# A helical minibinder against a GNAT family N-acetyltransferase

A phenylalanine in a loop, close to two isoleucines and two arginines, is the landmark of this site on a GNAT family N-acetyltransferase from Actinomycetes. The site also takes in polar residues on the strands and one face of a helix.

Target sequence: MENSGTEKSRQTNGAPGVDLGRSPRVVLRRITSHDQDEFLERVRATAGLNLPATPEAFQTFLGRFDEGRSAEGLLICLRDTGAIAGNININSIIRGRFQNGSLGYAAFAPYAGRGYMSEGLGLVLRHAFDELRLHRLEAQISPENKASIKLVQRHGFRYEGYSPDLLFIDGAWRGHDRWALTNDMHGIVPDAPHPTLPDR

Starting binder, 78 residues: PSPAEIMFQILVQMYQRMQQMRQYFYQQLFNAANSGDSSSSDGAEFKEEYEQFEKAFKAFKEMFENYDDYDPAADDDE

A model of the two together, with the target as the first chain:
């Protein structure tokens, strides 16, 4: 009879995501099933996050990411320990004449407030513009969320307007401020052909 | 307006709603683990609405993306 009591680890839960870039203190990488337990621990320990807090929700969340075809889930990890400090996702990637992605992000306790998310966003911008070849990134931020607004302002995002009464949730119609950064603001020559329409 | 401009306007409207619906969908998944009350019933109805809208959005997104890839010279037999 095979002795299954010596099964030590579930090595089949996947490998860490590919390294997508580094800054002095953090590394950017894709979220994979390997990250489930630490990710859930971070979400549960950090109040008020709009992220999955159960294994079932995590798998639904993870299943939406397809390496930047329509969405990409990214982790901001400490360079020295590998610890997950935050999450930045590029959602609803739309190609064609739009070439846009929408950012969602959260800093995890105990790493919040240390500038890791600012370093991480810088890496995400480089990845999105240089590797994914997007034209525009946006963040829909509640007007009350001053920390999020300051973060995107620090990286040169421009306020584009307010979208009032967009969705009825929790007993009220809710809207968001729209902040965006285009690739030309990131360094594209102004008269260059549109990077996503064919000169092909 | 051109067909491409109309498609883009529709896409942008769906996209904006999709982003907020996604945020709320994940919030409801959160809350379902902690509750079995009437918000669970609302969550089930919203989950269905979200999934239907997401399916429509994905179909429209693909049509929009393929429109920009159209090459009239390559599509002569139509």
């Amino acid at each position: 009879m095979e002795n299954s009591g010596t099964e030590k680890s579930r090595q089949t839960n996947g490998a860490p995501g590919v390294d997508l870039g580094r800054s002095p203190r953090v590394v950017l990488r894709r979220i994979t099933s390997h990250d489930q337990d630490e990710f859930l621990e971070r979400v549960r320990a950090t109040a008020g996050l709009n992220l999955p807090a159960t294994p079932e929700a995590f798998q639904t969340f993870l299943g939406r990411f397809d390496e930047g075809r329509s969405a990409e889930g990214l982790l901001i990890c400490l360079r020295d320990t590998g610890a997950i400090a935050g999450n930045i996702n590029i959602n609803s990637i739309i190609r064609g004449r739009f070439q846009n992605g929408s950012l969602g992000y959260a800093a995890f306790a105990p790493y919040a407030g240390r500038g890791y998310m600012s370093e991480g966003l810088g890496l995400v911008l480089r990845h999105a513009f240089d590797e994914l070849r997007l034209h525009r990134l946006e963040a829909q931020i509640s007007p009350e969320n001053k920390a999020s607004i300051k973060l995107v302002q620090r990286h040169g995002f421009r306020y584009e307007g307010y979208s009032p009464d967009l969705l009825f949730i929790d007993g009220a119609w809710r809207g968001h401020d729209r902040w965006a950064l285009t690739n030309d603001m990131h360094g594209i020559v102004p008269d260059a052909p549109h990077p996503t329409l064919p000169d092909r | 307006p051109s067909p491409a401009e109309i498609m883009f306007q529709i896409l942008v409207q769906m996209y904006q709603r999709m982003q907020q619906m996604r945020q709320y969908f994940y919030q409801q998944l959160f809350n379902a683990a902690n509750s079995g009350d009437s918000s669970s019933s609302d969550g089930a109805e919203f989950k269905e609405e979200y999934e239907q809208f997401e399916k429509a959005f994905k179909a429209f997104k693909e049509m929009f993306e393929n429109y920009d890839d159209y090459d009239p010279a390559a599509d002569d037999d139509e």

At the start, the binder's first helix spanned the site, with Phe8 against target Phe98, Tyr15 reaching the strands and Phe30 beside target Leu51. Its second helix followed the target loop from Ile93 to Phe98. Each variant was made from the running best and compared with it. All structures and outcomes here were computed, and none was measured experimentally.

## 1. R17Q+F64P

When introduced into this binder, R17Q+F64P was predicted to impair binding severely. Binder Arg17 had only grazed target Leu166 and Leu167, whereas binder Phe64 had nestled against target Ile94, Arg97 and Phe98. The variant could not be placed reliably. Proline removes that aromatic ring and tends to break a helix, making it the likelier culprit, although neither mutation was tried alone.

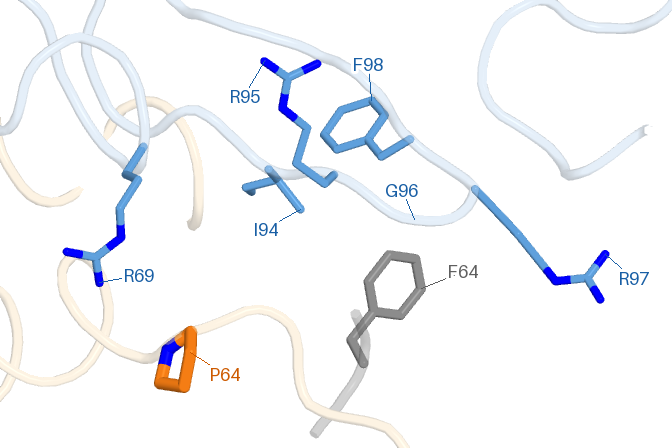
F64P overlaid on the earlier pose near target Ile94, Arg97 and Phe98, with the old side chain gray, the new one orange and target residues blue. Dashes in these pictures mark polar contacts in a single prediction; the text goes by what most predictions agree on, which may be fewer bonds.

## 2. L11N+E65S

Here's what L11N+E65S did to this binder: it sharply lowered predicted affinity. Binder Leu11 had leaned on target Ile94, and binder Glu65 had lain against target Arg95, hydrogen bonding to its backbone. No dependable complex emerged. Putting a polar amide beside isoleucine and shortening the side chain that reached the loop could each have contributed.

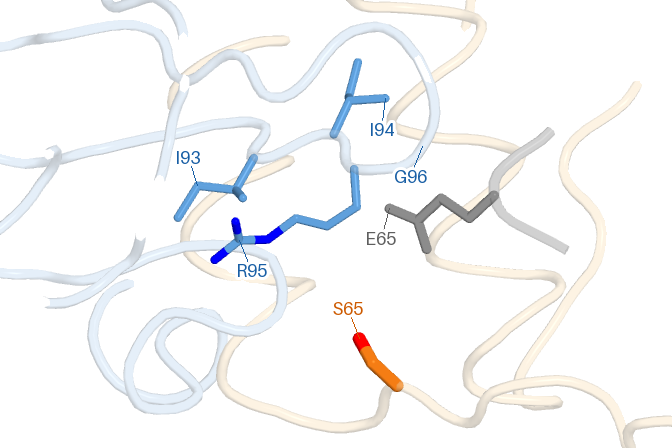
E65S overlaid on the earlier pose, beside target Ile94 and Arg95.

## 3. F8S+R22I

It seemed from the modelling that F8S+R22I bound less strongly than the running best. Binder Phe8 had met target Phe98, while binder Arg22 had hydrogen bonded to target Ser92 despite the nearby positive charge of target Arg64. The new arrangement was uncertain. Any relief from charge repulsion was presumably outweighed by losing the ring, the hydrogen bond or both.

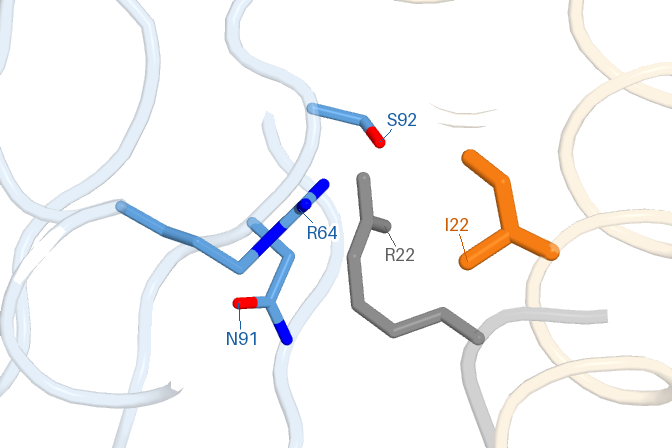
R22I overlaid on the earlier pose, with target Arg64, Asn91 and Ser92.

## 4. E65D

With E65D, the design ranked far below the running best in predicted binding. The binder's Glu65 had reached the backbone of target Arg95, but the aspartate version found no convincing placement. Aspartate keeps the charge and is one methylene shorter, so negative charge alone appeared insufficient. Reach probably mattered, and aspartate's poorer fit in a helix may have added to the cost.

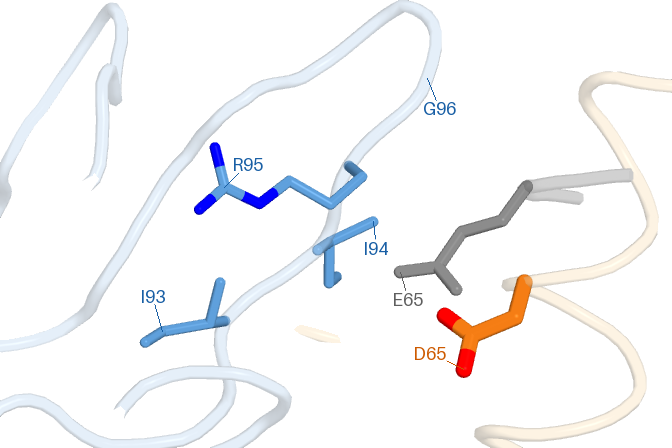
E65D beside the target loop from Ile93 to Gly96.

## 5. F30V+E65K

For F30V+E65K, binding was expected to be weaker than the running best's. Binder Phe30 had covered target Val43, Asn50, Leu51 and Ala53, and binder Glu65 had engaged target Arg95. Valine offers less surface, and lysine brings a positive charge toward an arginine. Either might explain the decline, but there was no trustworthy structure to distinguish them.

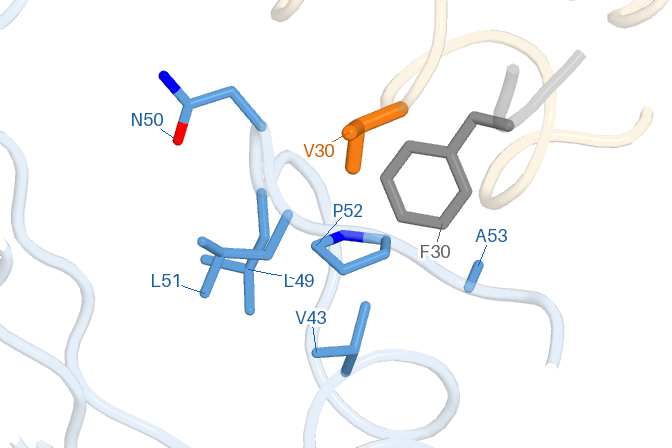
F30V with target Val43, Asn50, Leu51 and Ala53.

## 6. F25D+D68N

Introducing F25D+D68N greatly impaired modelled binding. Binder Phe25 had only brushed target Thr60. Binder Asp68 had touched target Gly96 and held target Arg97 through a salt bridge and a hydrogen bond to its backbone. The variant's position was unresolved. Asparagine cannot keep that salt bridge, though replacing Phe25 with an acid might also have unsettled the binder's own fold.

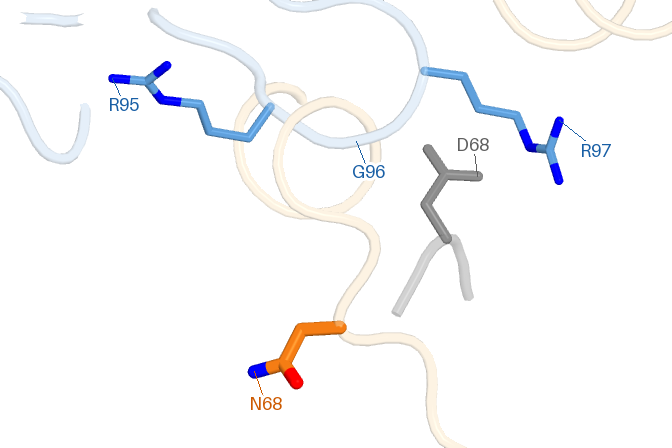
D68N overlaid on the earlier pose, beside target Arg95, Gly96 and Arg97.

## 7. L29N+F30I

Here's what L29N+F30I did: it raised predicted affinity. Binder Leu29 had rested on target Ala57, whereas Asn29 only skimmed target Thr60. Binder Ile30 kept just target Leu51 from the patch that phenylalanine had covered.

Those thinner local contacts did not explain the gain, which may have come from a reseating of the helix. Binder Phe8 picked up target Arg97, and binder Tyr15 exchanged its hydrogen bond to target Glu138 for bonds to Ser102 and the Ser92 backbone. Meanwhile, binder Leu11 and Gln16 let go of target Ile94 and Leu166, respectively. Both mutations were carried forward.

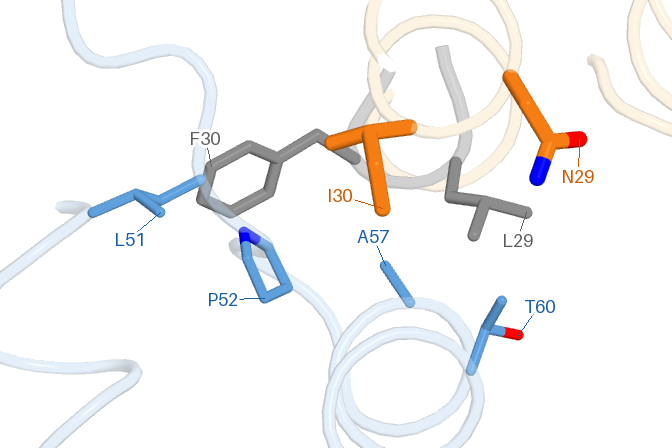
L29N+F30I with the old binder overlaid on the new pose, near target Leu51, Ala57 and Thr60.

## 8. Y26F+A33E

The Y26F+A33E variant appeared, in the prediction, to bind far more strongly than the running best. Binder Tyr26 had touched and hydrogen bonded to target Arg64; Phe26 gave up the bond and lay against both Arg64 and Phe61. Binder Ala33 had contacted only target Ala57. Glu33 kept that contact, hydrogen bonded to target Thr60, made a backbone hydrogen bond with target Thr54 and rested against target Glu56 despite their like charges.

Binder Ile30 also moved from target Leu51 to Ala57 and Thr60. Binder Gln20 gained a hydrogen bond to target Gln140, while binder Phe60 left target Ile94. A closer fit along the target helix plausibly drove the improvement, though neither mutation could be credited alone. Both were kept.

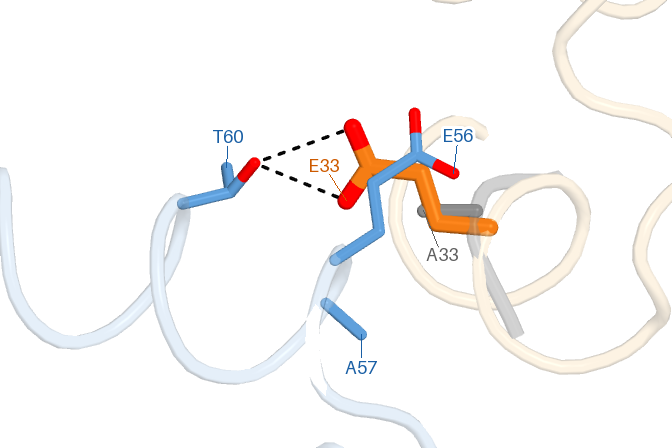
A33E beside target Glu56, Ala57 and Thr60.

## 9. E65S

With E65S, the binder fell far below the running best in computed binding. Its Glu65 had lain along target Ile94 and Arg95 and bonded to the Arg95 backbone, and the serine variant had no reliable docking position. Serine was probably too short to do that job. This time the penalty arose without L11N.

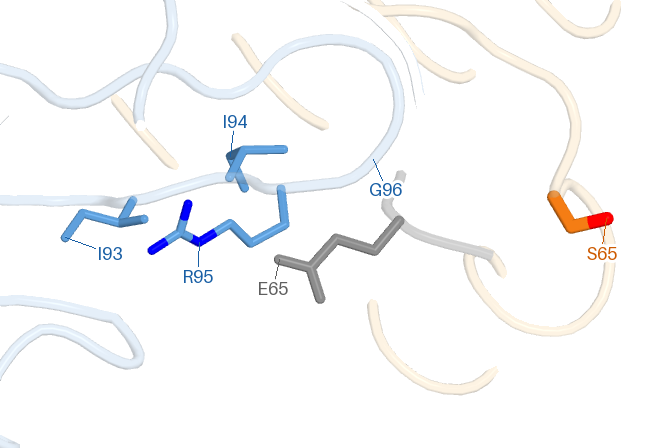
E65S overlaid on the earlier pose, along target Ile93 to Gly96.

## 10. D68I

For D68I, the expectation was much weaker binding than the running best's. Binder Asp68 had formed a salt bridge with target Arg97, and the variant could not be positioned with confidence. Isoleucine, like the earlier asparagine, lacks a charge, suggesting that an acid at this end of the second helix helped secure the loop.

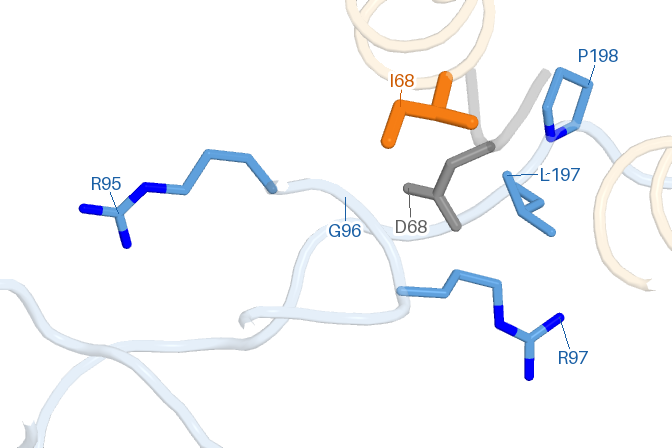
D68I near target Arg95, Arg97, Leu197 and Pro198.

## 11. Y24L

When introduced into this binder, Y24L had essentially no effect on predicted binding. Binder Tyr24 had contacted target Ile169, while Leu24 made only glancing contact with target Phe168. The ring therefore seemed dispensable, at least when another hydrophobic side chain replaced it. The running best retained Tyr24.

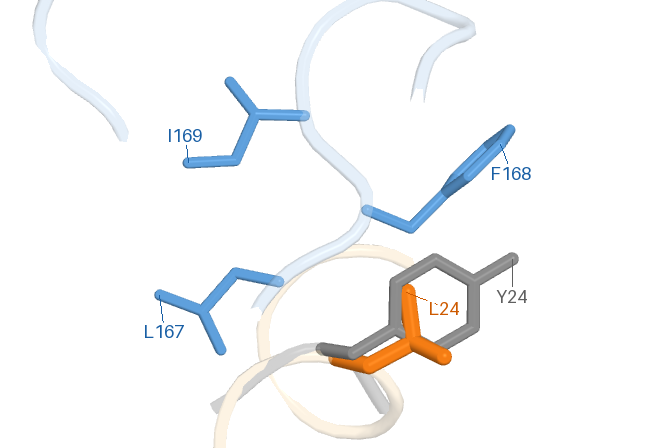
Y24L beside target Leu167, Phe168 and Ile169.

## 12. Q16H

Here's what Q16H did to the binder: it increased computed affinity. Binder Gln16 had rested against target Arg178. His16 preserved that contact and added a hydrogen bond to target Glu138, although binder Gln20 lost its bond to target Gln140. An imidazole can lie against arginine while donating a hydrogen bond to a carboxylate, which probably suited these strand residues. The mutation joined the running best.

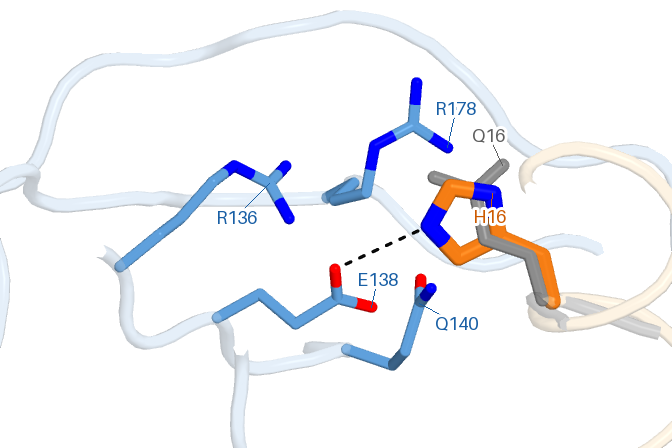
Q16H among target Arg136, Glu138, Gln140 and Arg178.

## 13. M21I+I30T

It seemed that M21I+I30T bound much less strongly than the running best in the model. Binder Met21 had lacked a consistent partner, whereas Ile21 met target Leu167. Binder Ile30 had sat on target Ala57 and Thr60, but in a shifted pose Thr30 touched target Tyr105 and hydrogen bonded to target Ser148.

Binder Phe26 lost target Phe61 and Arg64, and binder Tyr15 lost its bond to target Ser102. New hydrogen bonds from binder Gln19 and Gln20 apparently could not make up for this. The polar threonine may have loosened the hold on the target helix, but it was not tested separately.

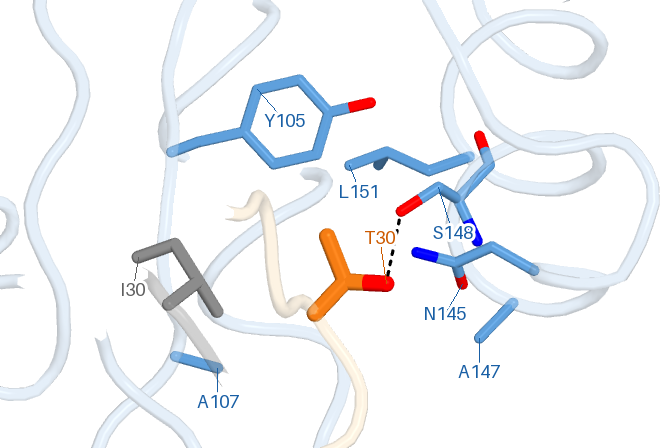
I30T with the old binder overlaid on the new pose, near target Tyr105 and Ser148.

## 14. E65S

With E65S, now alongside His16, the binder ranked far below the running best in predicted affinity. Ser65 made no lasting contact where Glu65 had held target Ile94 and Arg95. Binder Lys61 switched from resting against target Ser70 to hydrogen bonding with it, evidently without compensating. This supported the idea that position 65 needed glutamate's reach.

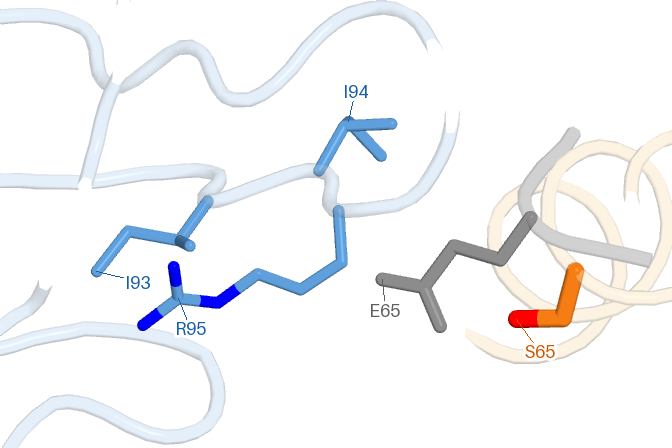
E65S with target Ile93, Ile94 and Arg95.

## 15. Y15E+K61L

For Y15E+K61L, expected binding was far weaker than the running best's. Binder Tyr15 had fitted against target Ser92, Ile94 and Phe98, hydrogen bonding to Asn100, Ser102 and the Ser92 backbone. Binder Lys61 had lain against target Ser70 and Ile94 and bonded to the backbones of Arg69 and Ile93. No credible complex was obtained. Glutamate lacks the ring and leucine lacks the amine, so either could have been costly.

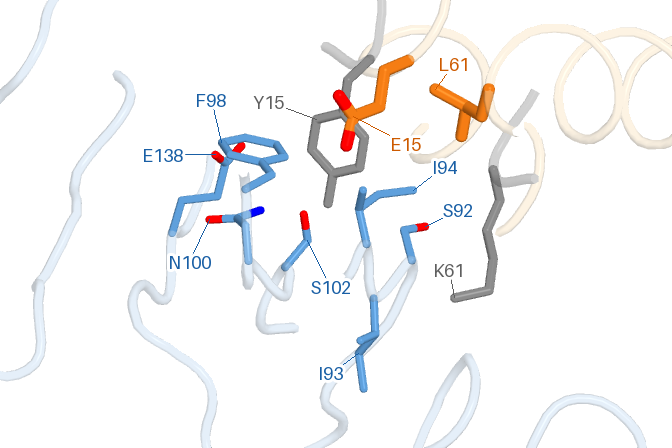
Y15E+K61L overlaid on the earlier pose, with target Ser92, Ile94, Phe98, Asn100 and Ser102.

## 16. Y15F+E65S

Introducing Y15F+E65S was predicted to impair binding heavily. Phenylalanine kept the ring of binder Tyr15 but lacked the hydroxyl for bonding to target Asn100 and Ser102, while serine replaced the glutamate that had held target Arg95. The binding geometry was left uncertain. Because E65S alone had already been very damaging, this variant could not establish the hydroxyl's worth.

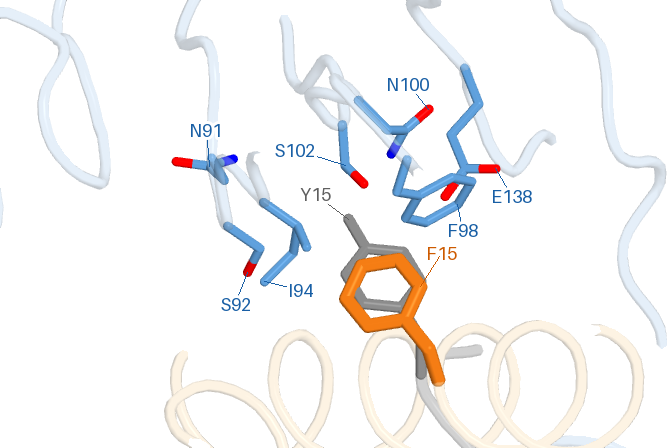
Y15F among target Ser92, Phe98, Asn100 and Ser102.

## 17. R22N+N34A

Here's what R22N+N34A did: it lowered modelled affinity steeply. Binder Arg22 had hydrogen bonded to target Ser92, but Asn22 found no stable partner. Binder Asn34 had touched target Pro52 and Ala53 and bonded to the Leu51 and Ala53 backbones; Ala34 merely grazed target Ala45, Ala47 and Ala109.

The binder shifted, parting its Phe26 from target Phe61 and its Ile30 from target Ala57 and Thr60, while its Gln19, Gln23 and Tyr24 gained contacts. One or both of the original polar side chains may have kept the helix in register.

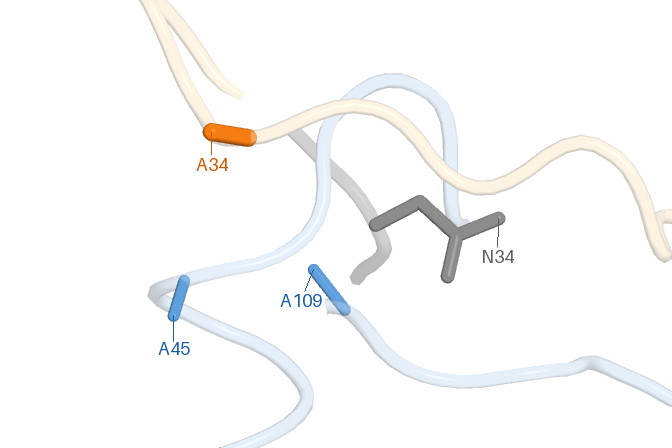
N34A with the old binder overlaid on the new pose, near target Ala45 and Ala109.

## The final design and what the target wants

The overall best was the variant from trial 12, carrying Q16H+Y26F+L29N+F30I+A33E. It was predicted to bind far better than the start, with a confidently modelled interface.

Final sequence: PSPAEIMFQILVQMYHRMQQMRQYFFQQNINAENSGDSSSSDGAEFKEEYEQFEKAFKAFKEMFENYDDYDPAADDDE

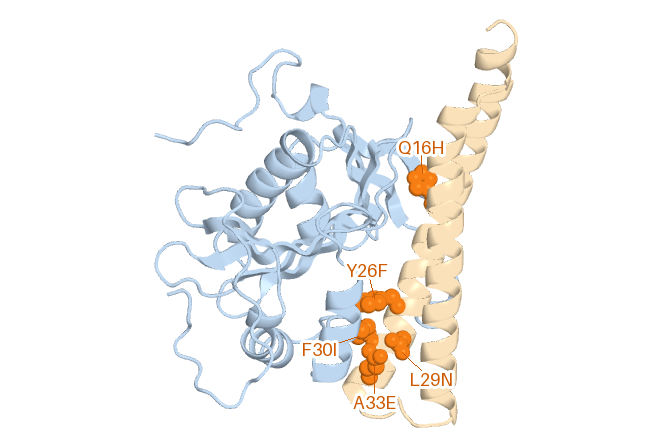
The whole final complex, with the target pale blue, the binder pale orange and side chains that differ from the start as orange spheres.

At the target's Ile93 to Phe98 loop, the predictions favored aromatic cover combined with long side chains that could reach the backbone. Binder Phe8 and Phe64 supplied the rings, and Lys61 and Glu65 the hydrogen bonds. The evidence was clearest for glutamate at 65 and aspartate at 68, both probed by single mutations, although Asp68 was not among the final modelled contacts.

Over the target strands, they favored polar rings: binder His16 beside target Glu138 and Arg178, and binder Tyr15 between Phe98 and the polar strand residues. Along the target helix and adjoining loop, they favored hydrophobic Phe26 and Ile30 on the binder, followed by hydrogen bonding Glu33 and Asn34. Apart from His16, these preferences rested on paired mutations, as did that for binder Arg22. Binder position 24 tolerated leucine.

The predictions argued against shortening binder Glu65 or removing the charge of Asp68 and, less directly, against proline in the second helix or small replacements for the hydrophobic contacts. Nearby like charges were tolerated at binder Arg22 and Glu33, each of which also made hydrogen bonds to the target.